Substitutions at the interface between a minibinder and a gammaproteobacterial transporter

The target is a transporter protein from Gammaproteobacteria, and the sequence shown may be only one of its domains.

Target: MKNSWLIDGGTPIDDVMRVLDIDEFPQSGNYETIGGFMMFMLRKIPKRTDAVKFSGYKFEVVDIDNYRIDQLLVTRIDNKLTVLVPKQAETAESQNA
Starting binder: NPDELTASEIEKILKGVADMIEAQGGKVSAEQTRLIMMMWIAQYRAAKRARERGERRLILRSQ

Nothing here was measured in a laboratory: the structures are computed models, and each substitution was judged by how a structure prediction model rated the resulting interface.

Step 1. The first substitution was Q63H, at the binder's C-terminal residue. Versus the parent sequence, the Q63H variant was predicted to be an equally good binder, so the parent sequence stayed as it was. Gln63 had only grazed the target's Lys2, and His63 only grazed Ser4. Exchanging one polar side chain for another at the edge of the interface probably changed too little to matter.

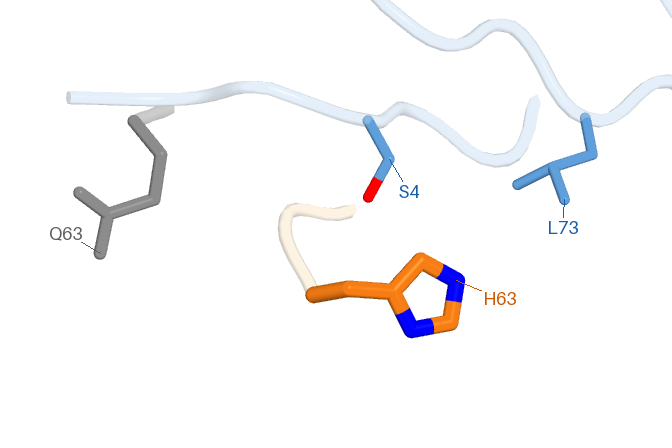
Close-up of Q63H near the target's Ser4 and Leu73, with the old binder laid onto the new pose; the old side chain is gray, the new one orange and the target's residues blue. Here and below, any dashes link polar atoms that lie close in one sampled model; a bond that most other predictions lack is treated as absent in the text.

Step 2. A23L/L60M changed a residue in the first helix and another in the C-terminal strand. Relative to the parent sequence, the pair was predicted to make the binder a poorer binder of the target, and it was not kept. Ala23 had sat against the target's Arg43, while Leu60 had made slight contact with Val19. The model no longer placed either new side chain with confidence. Both were changed together, so the loss cannot be assigned, though the larger Leu23 may have crowded the space beside Arg43.

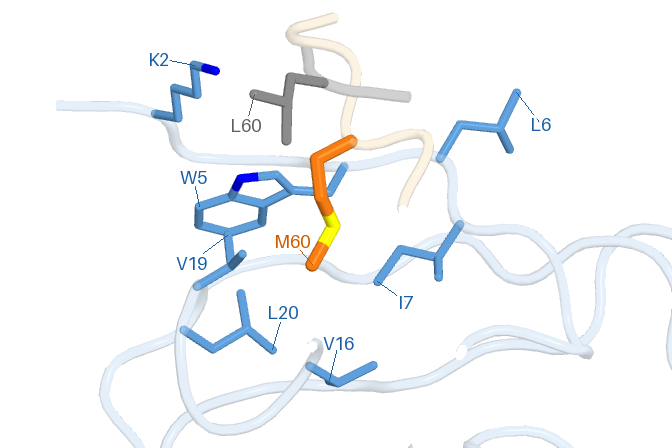
Close-up of L60M, with the target's Lys2, Trp5, Leu6, Ile7, Val16, Val19 and Leu20.

Step 3. A46L/I59V paired a site in the second helix with one in the loop before the strand. With both substitutions made, recognition of the target was predicted to continue unaltered, and the parent sequence was retained. Ala46 had made no lasting contact, whereas Leu46 rested on the target's Gly10 and Arg68. Val59 formed a backbone-to-backbone hydrogen bond with Leu6, where Ile59 had only brushed Leu6 and Ile7. Elsewhere, the salt bridge between the binder's Lys12 and the target's Glu32 disappeared, which possibly offset the new contacts.

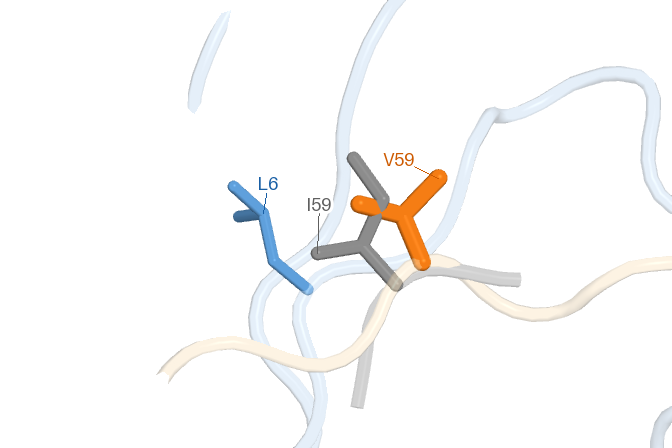
Close-up of I59V beside the target's Leu6.

Step 4. L60I/S62P altered two residues of the C-terminal strand. Carrying L60I/S62P, the binder was predicted to attach to the target more firmly, and both substitutions entered the parent sequence. Leu60 had only skimmed Val19; Ile60 settled against both Trp5 and Val19. Position 62 stayed in contact with Lys2, now through proline instead of serine. More nonpolar surface against Trp5 and Val19 is a likely reason, but the two substitutions were not separated.

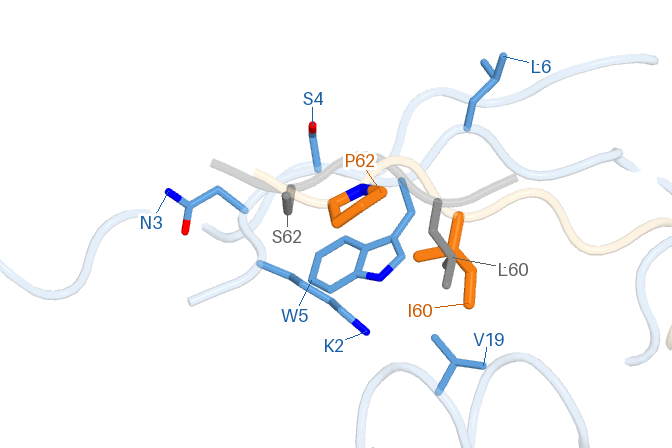
Close-up of L60I/S62P, with the target's Lys2, Asn3, Ser4, Trp5, Leu6 and Val19.

Step 5. A47G removed the small side chain at position 47, in the second helix. Predicted binding by the A47G variant resembled that of the parent sequence, which was left unchanged. Ala47 had lain against the target's Glu32; Gly47 merely grazed Gly10 and Thr33, and nearby Ala50 lost its contact with Pro12. Alanine's single methyl group was perhaps too small for its loss to count for much.

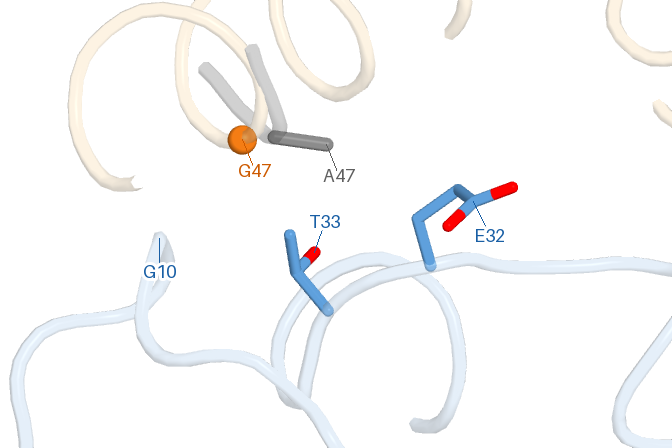
Close-up of A47G, with the target's Gly10, Glu32 and Thr33.

Step 6. L58I was made in the loop leading to the C-terminal strand. Versus the parent sequence, the L58I variant was predicted to be an equally good binder, and Leu58 was kept. Leucine had contacted the target's Ile7, Thr11 and Val19; isoleucine held all three and added Asp15. The two side chains are equally large and equally nonpolar, which probably explains why they were interchangeable here.

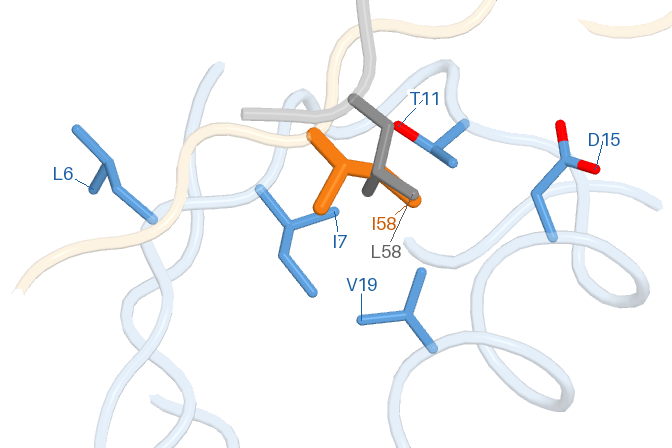
Close-up of L58I, with the target's Leu6, Ile7, Thr11, Asp15 and Val19.

Step 7. A23I/Q32E/W40N/R49L changed one residue in the first helix and three in the second. Relative to the parent sequence, the four together were predicted to make the binder a far poorer binder of the target, and all were dropped. Ala23 had rested on Arg43, Gln32 had grazed Ile45, Trp40 had covered Met39 and Phe40, and Arg49 had made no lasting contact. None of the replacements was placed confidently. Swapping a large aromatic for a small polar residue over Met39 and Phe40 may well have been costly, but the set does not isolate it.

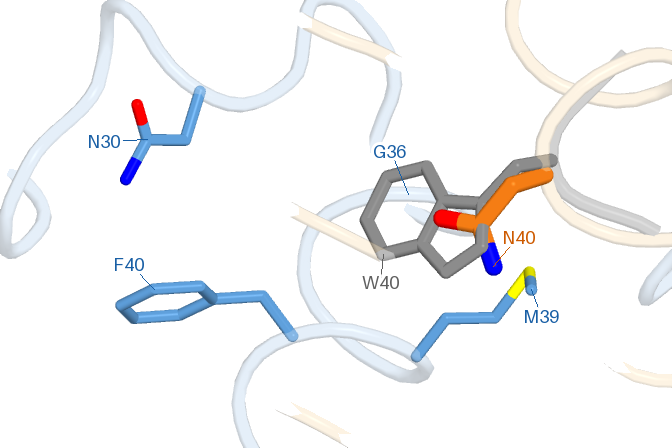
Close-up of W40N, with the target's Asn30, Gly36, Met39 and Phe40.

Step 8. M20I was made in the first helix. With M20I in place, recognition of the target was predicted to continue unaltered, and Met20 was kept. Methionine had touched the target's Met39, Arg43 and Lys44; isoleucine kept the last two and lost Met39. Meanwhile, the binder's Gln32 gained contact with Ile45 and Trp40 gained contact with Gly36. These gains plausibly made up for the shorter side chain's lost reach.

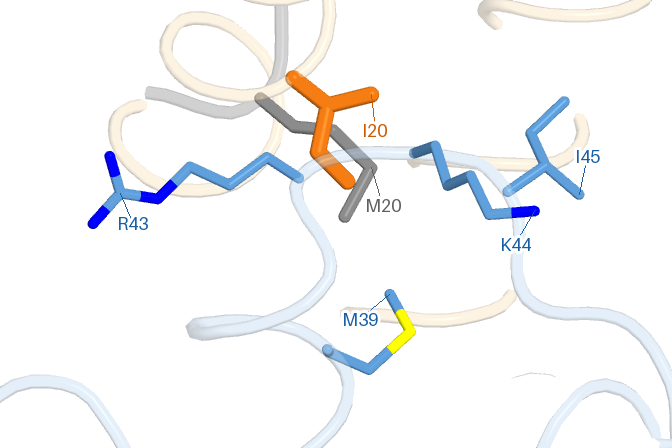
Close-up of M20I, with the target's Met39, Arg43, Lys44 and Ile45.

Step 9. I59L returned to the loop residue just before the strand. Carrying I59L, the binder was predicted to attach to the target more firmly, and Leu59 joined the parent sequence. Ile59 had only grazed Trp5, Leu6 and Ile7. Leu59 packed against Asp8 and Thr11 and formed a backbone-to-backbone hydrogen bond with Asp8. Ile60 also gained Asp15 and Val16, and Pro62 gained Trp5, while Leu58 gave up Thr11. Both side chains are nonpolar and equal in size, so the gain seems to come from a better fit and not from added bulk.

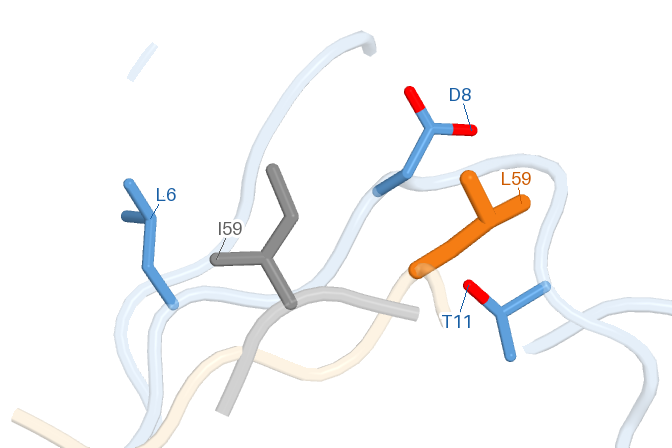
Close-up of I59L, with the target's Leu6, Asp8 and Thr11.

Step 10. K12Q/D19S/A23Q/R51L altered three residues in the first helix and one in the second. Predicted binding by this variant trailed that of the parent sequence by a wide margin, and none of the four was kept. Arg51 had formed a salt bridge with the target's Glu32, which Lys12 also grazed; Asp19 had lain near Arg43, and Ala23 had rested on that same arginine. None of the new side chains was confidently placed. Three substitutions removed a charge opposite to that of a nearby target residue, a plausible source of the damage, although the set cannot say which mattered.

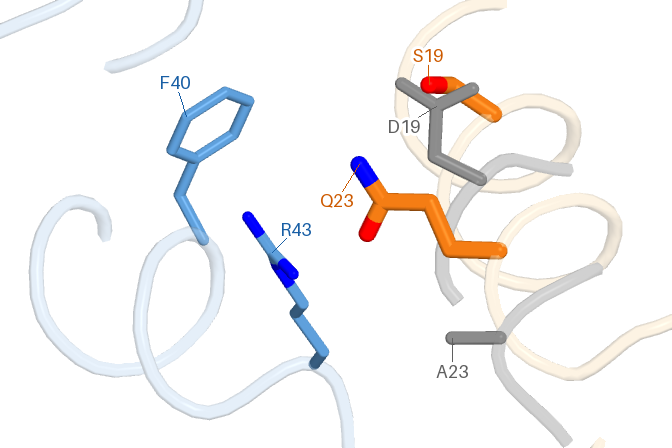
Close-up of D19S and A23Q, with the target's Phe40 and Arg43.

Step 11. A42Q/L59I/Q63E combined a second-helix site with two near the C-terminus. Versus the parent sequence, this variant was predicted to be the weaker binder, and it was set aside. Gln42 still touched Tyr67, as Ala42 had. Ile59 kept the backbone hydrogen bond with Asp8 but lost the packing on Asp8 and Thr11. Glu63 kept only Ser4, where Gln63 had also reached Trp5 and Leu6 and had shared a backbone-to-backbone hydrogen bond with Ser4. Ile60 lost Thr11, Asp15 and Val16. The thinner contact around the strand probably contributed, with no single substitution identifiable as the cause.

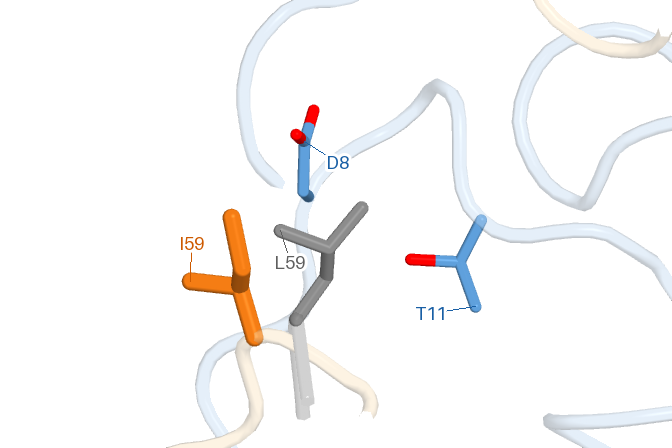
Close-up of L59I, with the target's Asp8 and Thr11.

Step 12. Y44L replaced an aromatic residue in the second helix. Relative to the parent sequence, Y44L was predicted to make the binder a poorer binder of the target, and Tyr44 stayed. The tyrosine side chain had hydrogen-bonded to the backbone of the target's Asn30 and packed against Glu32; Leu44 found no lasting contact. Nearby Met39 also lost Met39 and Arg68 of the target, and Leu59 lost Thr11. Leucine is smaller and has neither an aromatic ring nor a hydroxyl group, which likely explains the empty space it left.

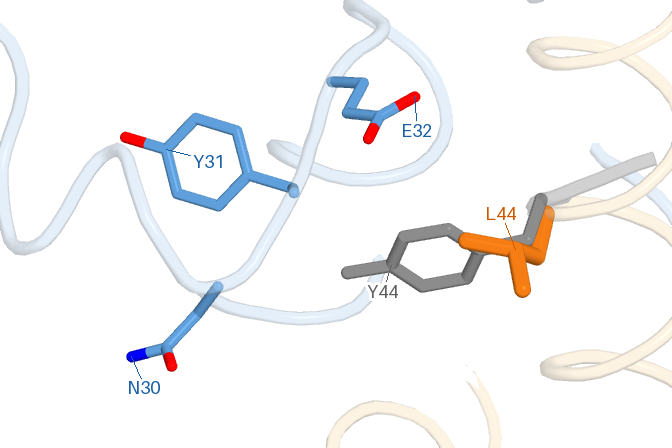
Close-up of Y44L, with the target's Asn30, Tyr31 and Glu32.

Step 13. Q43N/Y44F/I60L/P62A changed two neighbors in the second helix and two residues in the strand. With all four made, recognition of the target was predicted to deteriorate, and the parent sequence was kept. Asn43 still hydrogen-bonded to Thr33 and gained one to the backbone of Gly36, but lost the packing on Gly35, Gly36 and Met39. Phe44 kept Glu32 without the hydrogen bond to Asn30. Ile60 had touched six target residues, from Trp5 to Val19; Leu60 held none steadily. Ala62 kept Trp5 but lost Lys2. The emptied strand contacts are a likely factor, though the four were never separated.

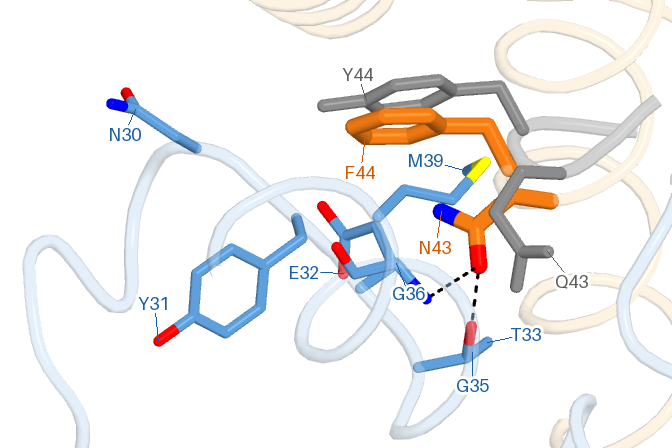
Close-up of Q43N/Y44F, with the target's Asn30, Tyr31, Glu32, Thr33, Gly35, Gly36 and Met39.

Step 14. A50V was made toward the end of the second helix. Carrying A50V, the binder was predicted to attach to the target more firmly, and Val50 was carried forward. Ala50 had made no lasting contact, whereas Val50 packed against the target's Pro12. The larger nonpolar side chain probably reached a nonpolar neighbor that alanine could not.

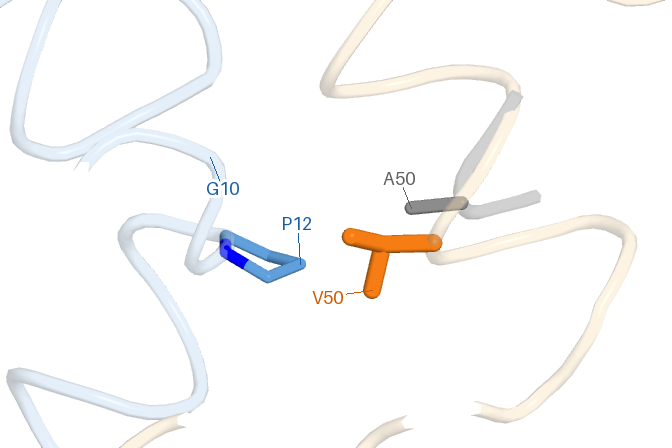
Close-up of A50V, with the target's Gly10 and Pro12.

Step 15. G16N/L35R/A46I/A47V changed one residue in the first helix and three in the second. Predicted binding by this variant surpassed that of the parent sequence, and all four were carried forward. Asn16 hydrogen-bonded to the backbone of Asn30, where glycine had done nothing. Arg35 kept Leu35's contacts with Ile45 and Tyr67 and added a hydrogen bond to the backbone of Asn66. Ile46 added Gly10 to Arg68, and Val47 packed on Pro12, Glu32 and Thr33, which Ala47 had at best grazed. Larger side chains apparently filled more of the interface, but the gain belongs to the group.

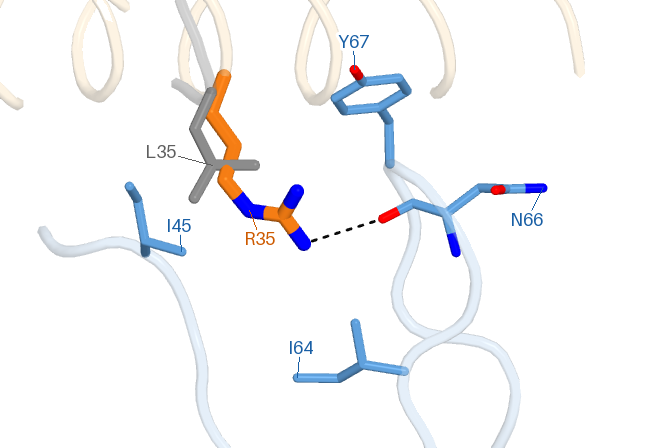
Close-up of L35R, with the target's Ile45, Ile64, Asn66 and Tyr67.

Step 16. K15A/I36F/Y44F touched one residue in the first helix and two in the second. Versus the parent sequence, this variant was predicted to be the stronger binder, and all three substitutions were kept. Lys15 had only grazed Asn30, and Ala15 made no lasting contact. Phe36 extended Ile36's contact with Ile45 to Met39 and Lys44, and Phe44 held Glu32 just as Tyr44 had. Lys12 regained its salt bridge with Glu32, while Met20 lost Met39 and Lys44. The larger aromatic at position 36 is a plausible contributor, not a proven one.

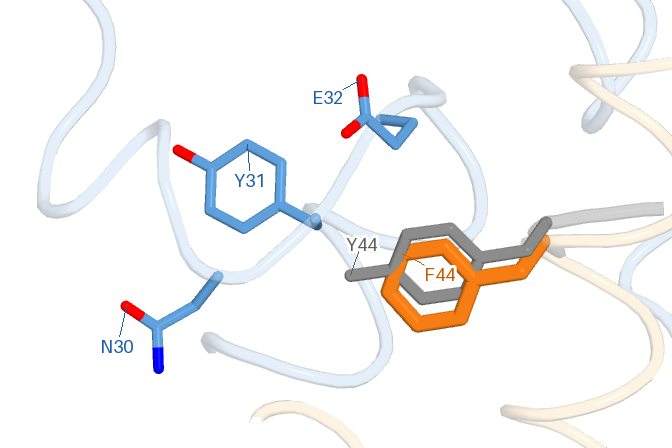
Close-up of Y44F, with the target's Asn30, Tyr31 and Glu32.

Step 17. V47A/L59I returned two positions to residues they had held earlier. Relative to the parent sequence, the pair was predicted to make the binder a far poorer binder of the target, and it was rejected. Ala47 kept Glu32 but lost Pro12 and Thr33. Ile59 only grazed Leu6, Ile7 and Asp8, without Leu59's backbone hydrogen bond. The Lys12 salt bridge with Glu32 was lost, and the binder's Glu9 now lay near that like-charged residue. Lost packing and poorer charge pairing both fit the result, but their shares are unknown.

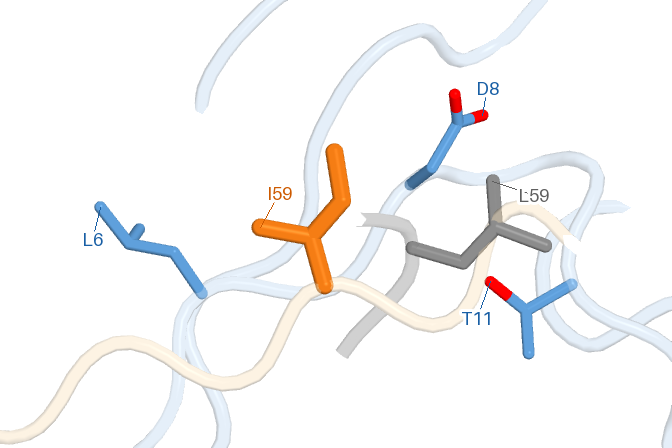
Close-up of L59I, with the target's Leu6, Asp8 and Thr11.

Step 18. V50A took position 50 back to alanine. With V50A made, recognition of the target was predicted to deteriorate severely, and Val50 was retained. Alanine lost the contact with Pro12. Lys12 again lost its salt bridge with Glu32, Glu9 approached that same residue, Gln43 lost its packing on Glu32, and Val47 lost Thr33. The smaller side chain explains the missing Pro12 contact, but the contacts alone do not fully explain so large a drop.

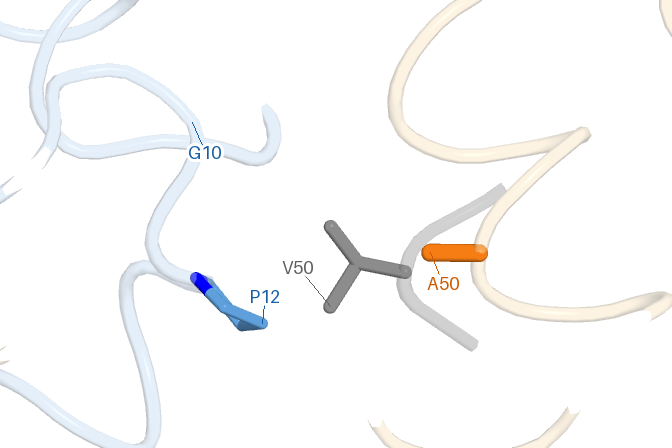
Close-up of V50A, with the target's Gly10 and Pro12.

No further substitutions were tried, so the parent sequence after step 16 was the overall best, and it was predicted to bind far better than the starting binder.

Final binder: NPDELTASEIEKILANVADMIEAQGGKVSAEQTRRFMMMWIAQFRIVKRVRERGERRLLIRPQ

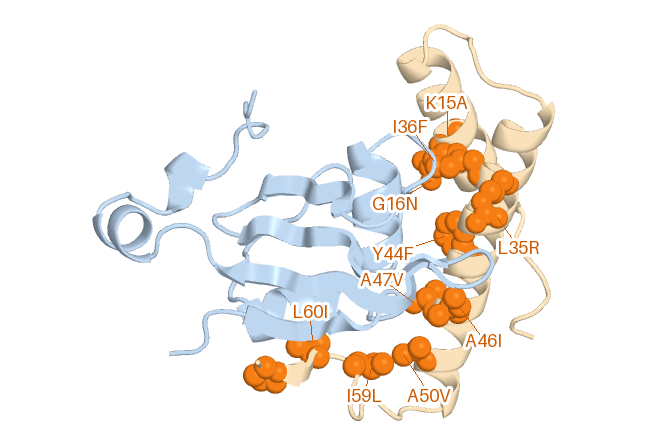
The whole final complex, with the target in pale blue, the binder in pale orange, and the side chains that differ from the start as orange spheres.

What this target wants from a binder, as far as the predictions go, is a snug nonpolar surface bordered by well-matched charges. The clearest evidence concerns position 50, where valine against Pro12 was favored over alanine in both directions, and position 59, where leucine beside Asp8 and Thr11 was favored over isoleucine. Position 44 favored an aromatic residue against Glu32: leucine alone was poorer, while phenylalanine was accepted within a successful group.

Other preferences are less certain because the substitutions came in groups. Isoleucine at 60 and proline at 62 accompanied good contact with Trp5 and its neighbors. Valine at 47, phenylalanine at 36, and arginine at 35 appeared in improved groups, as did asparagine at 16. Trp40, over Met39 and Phe40, was best left alone. Leucine and isoleucine were interchangeable at 58, as were methionine and isoleucine at 20.

For charge, the predictions favor lysine at 12 and arginine at 51 facing Glu32, and aspartate at 19 facing Arg43. Things to avoid are negative charge close to Glu32, loss of these pairings, and, more tentatively, anything larger than alanine at 23, since leucine, isoleucine and glutamine there appeared only in poorer groups.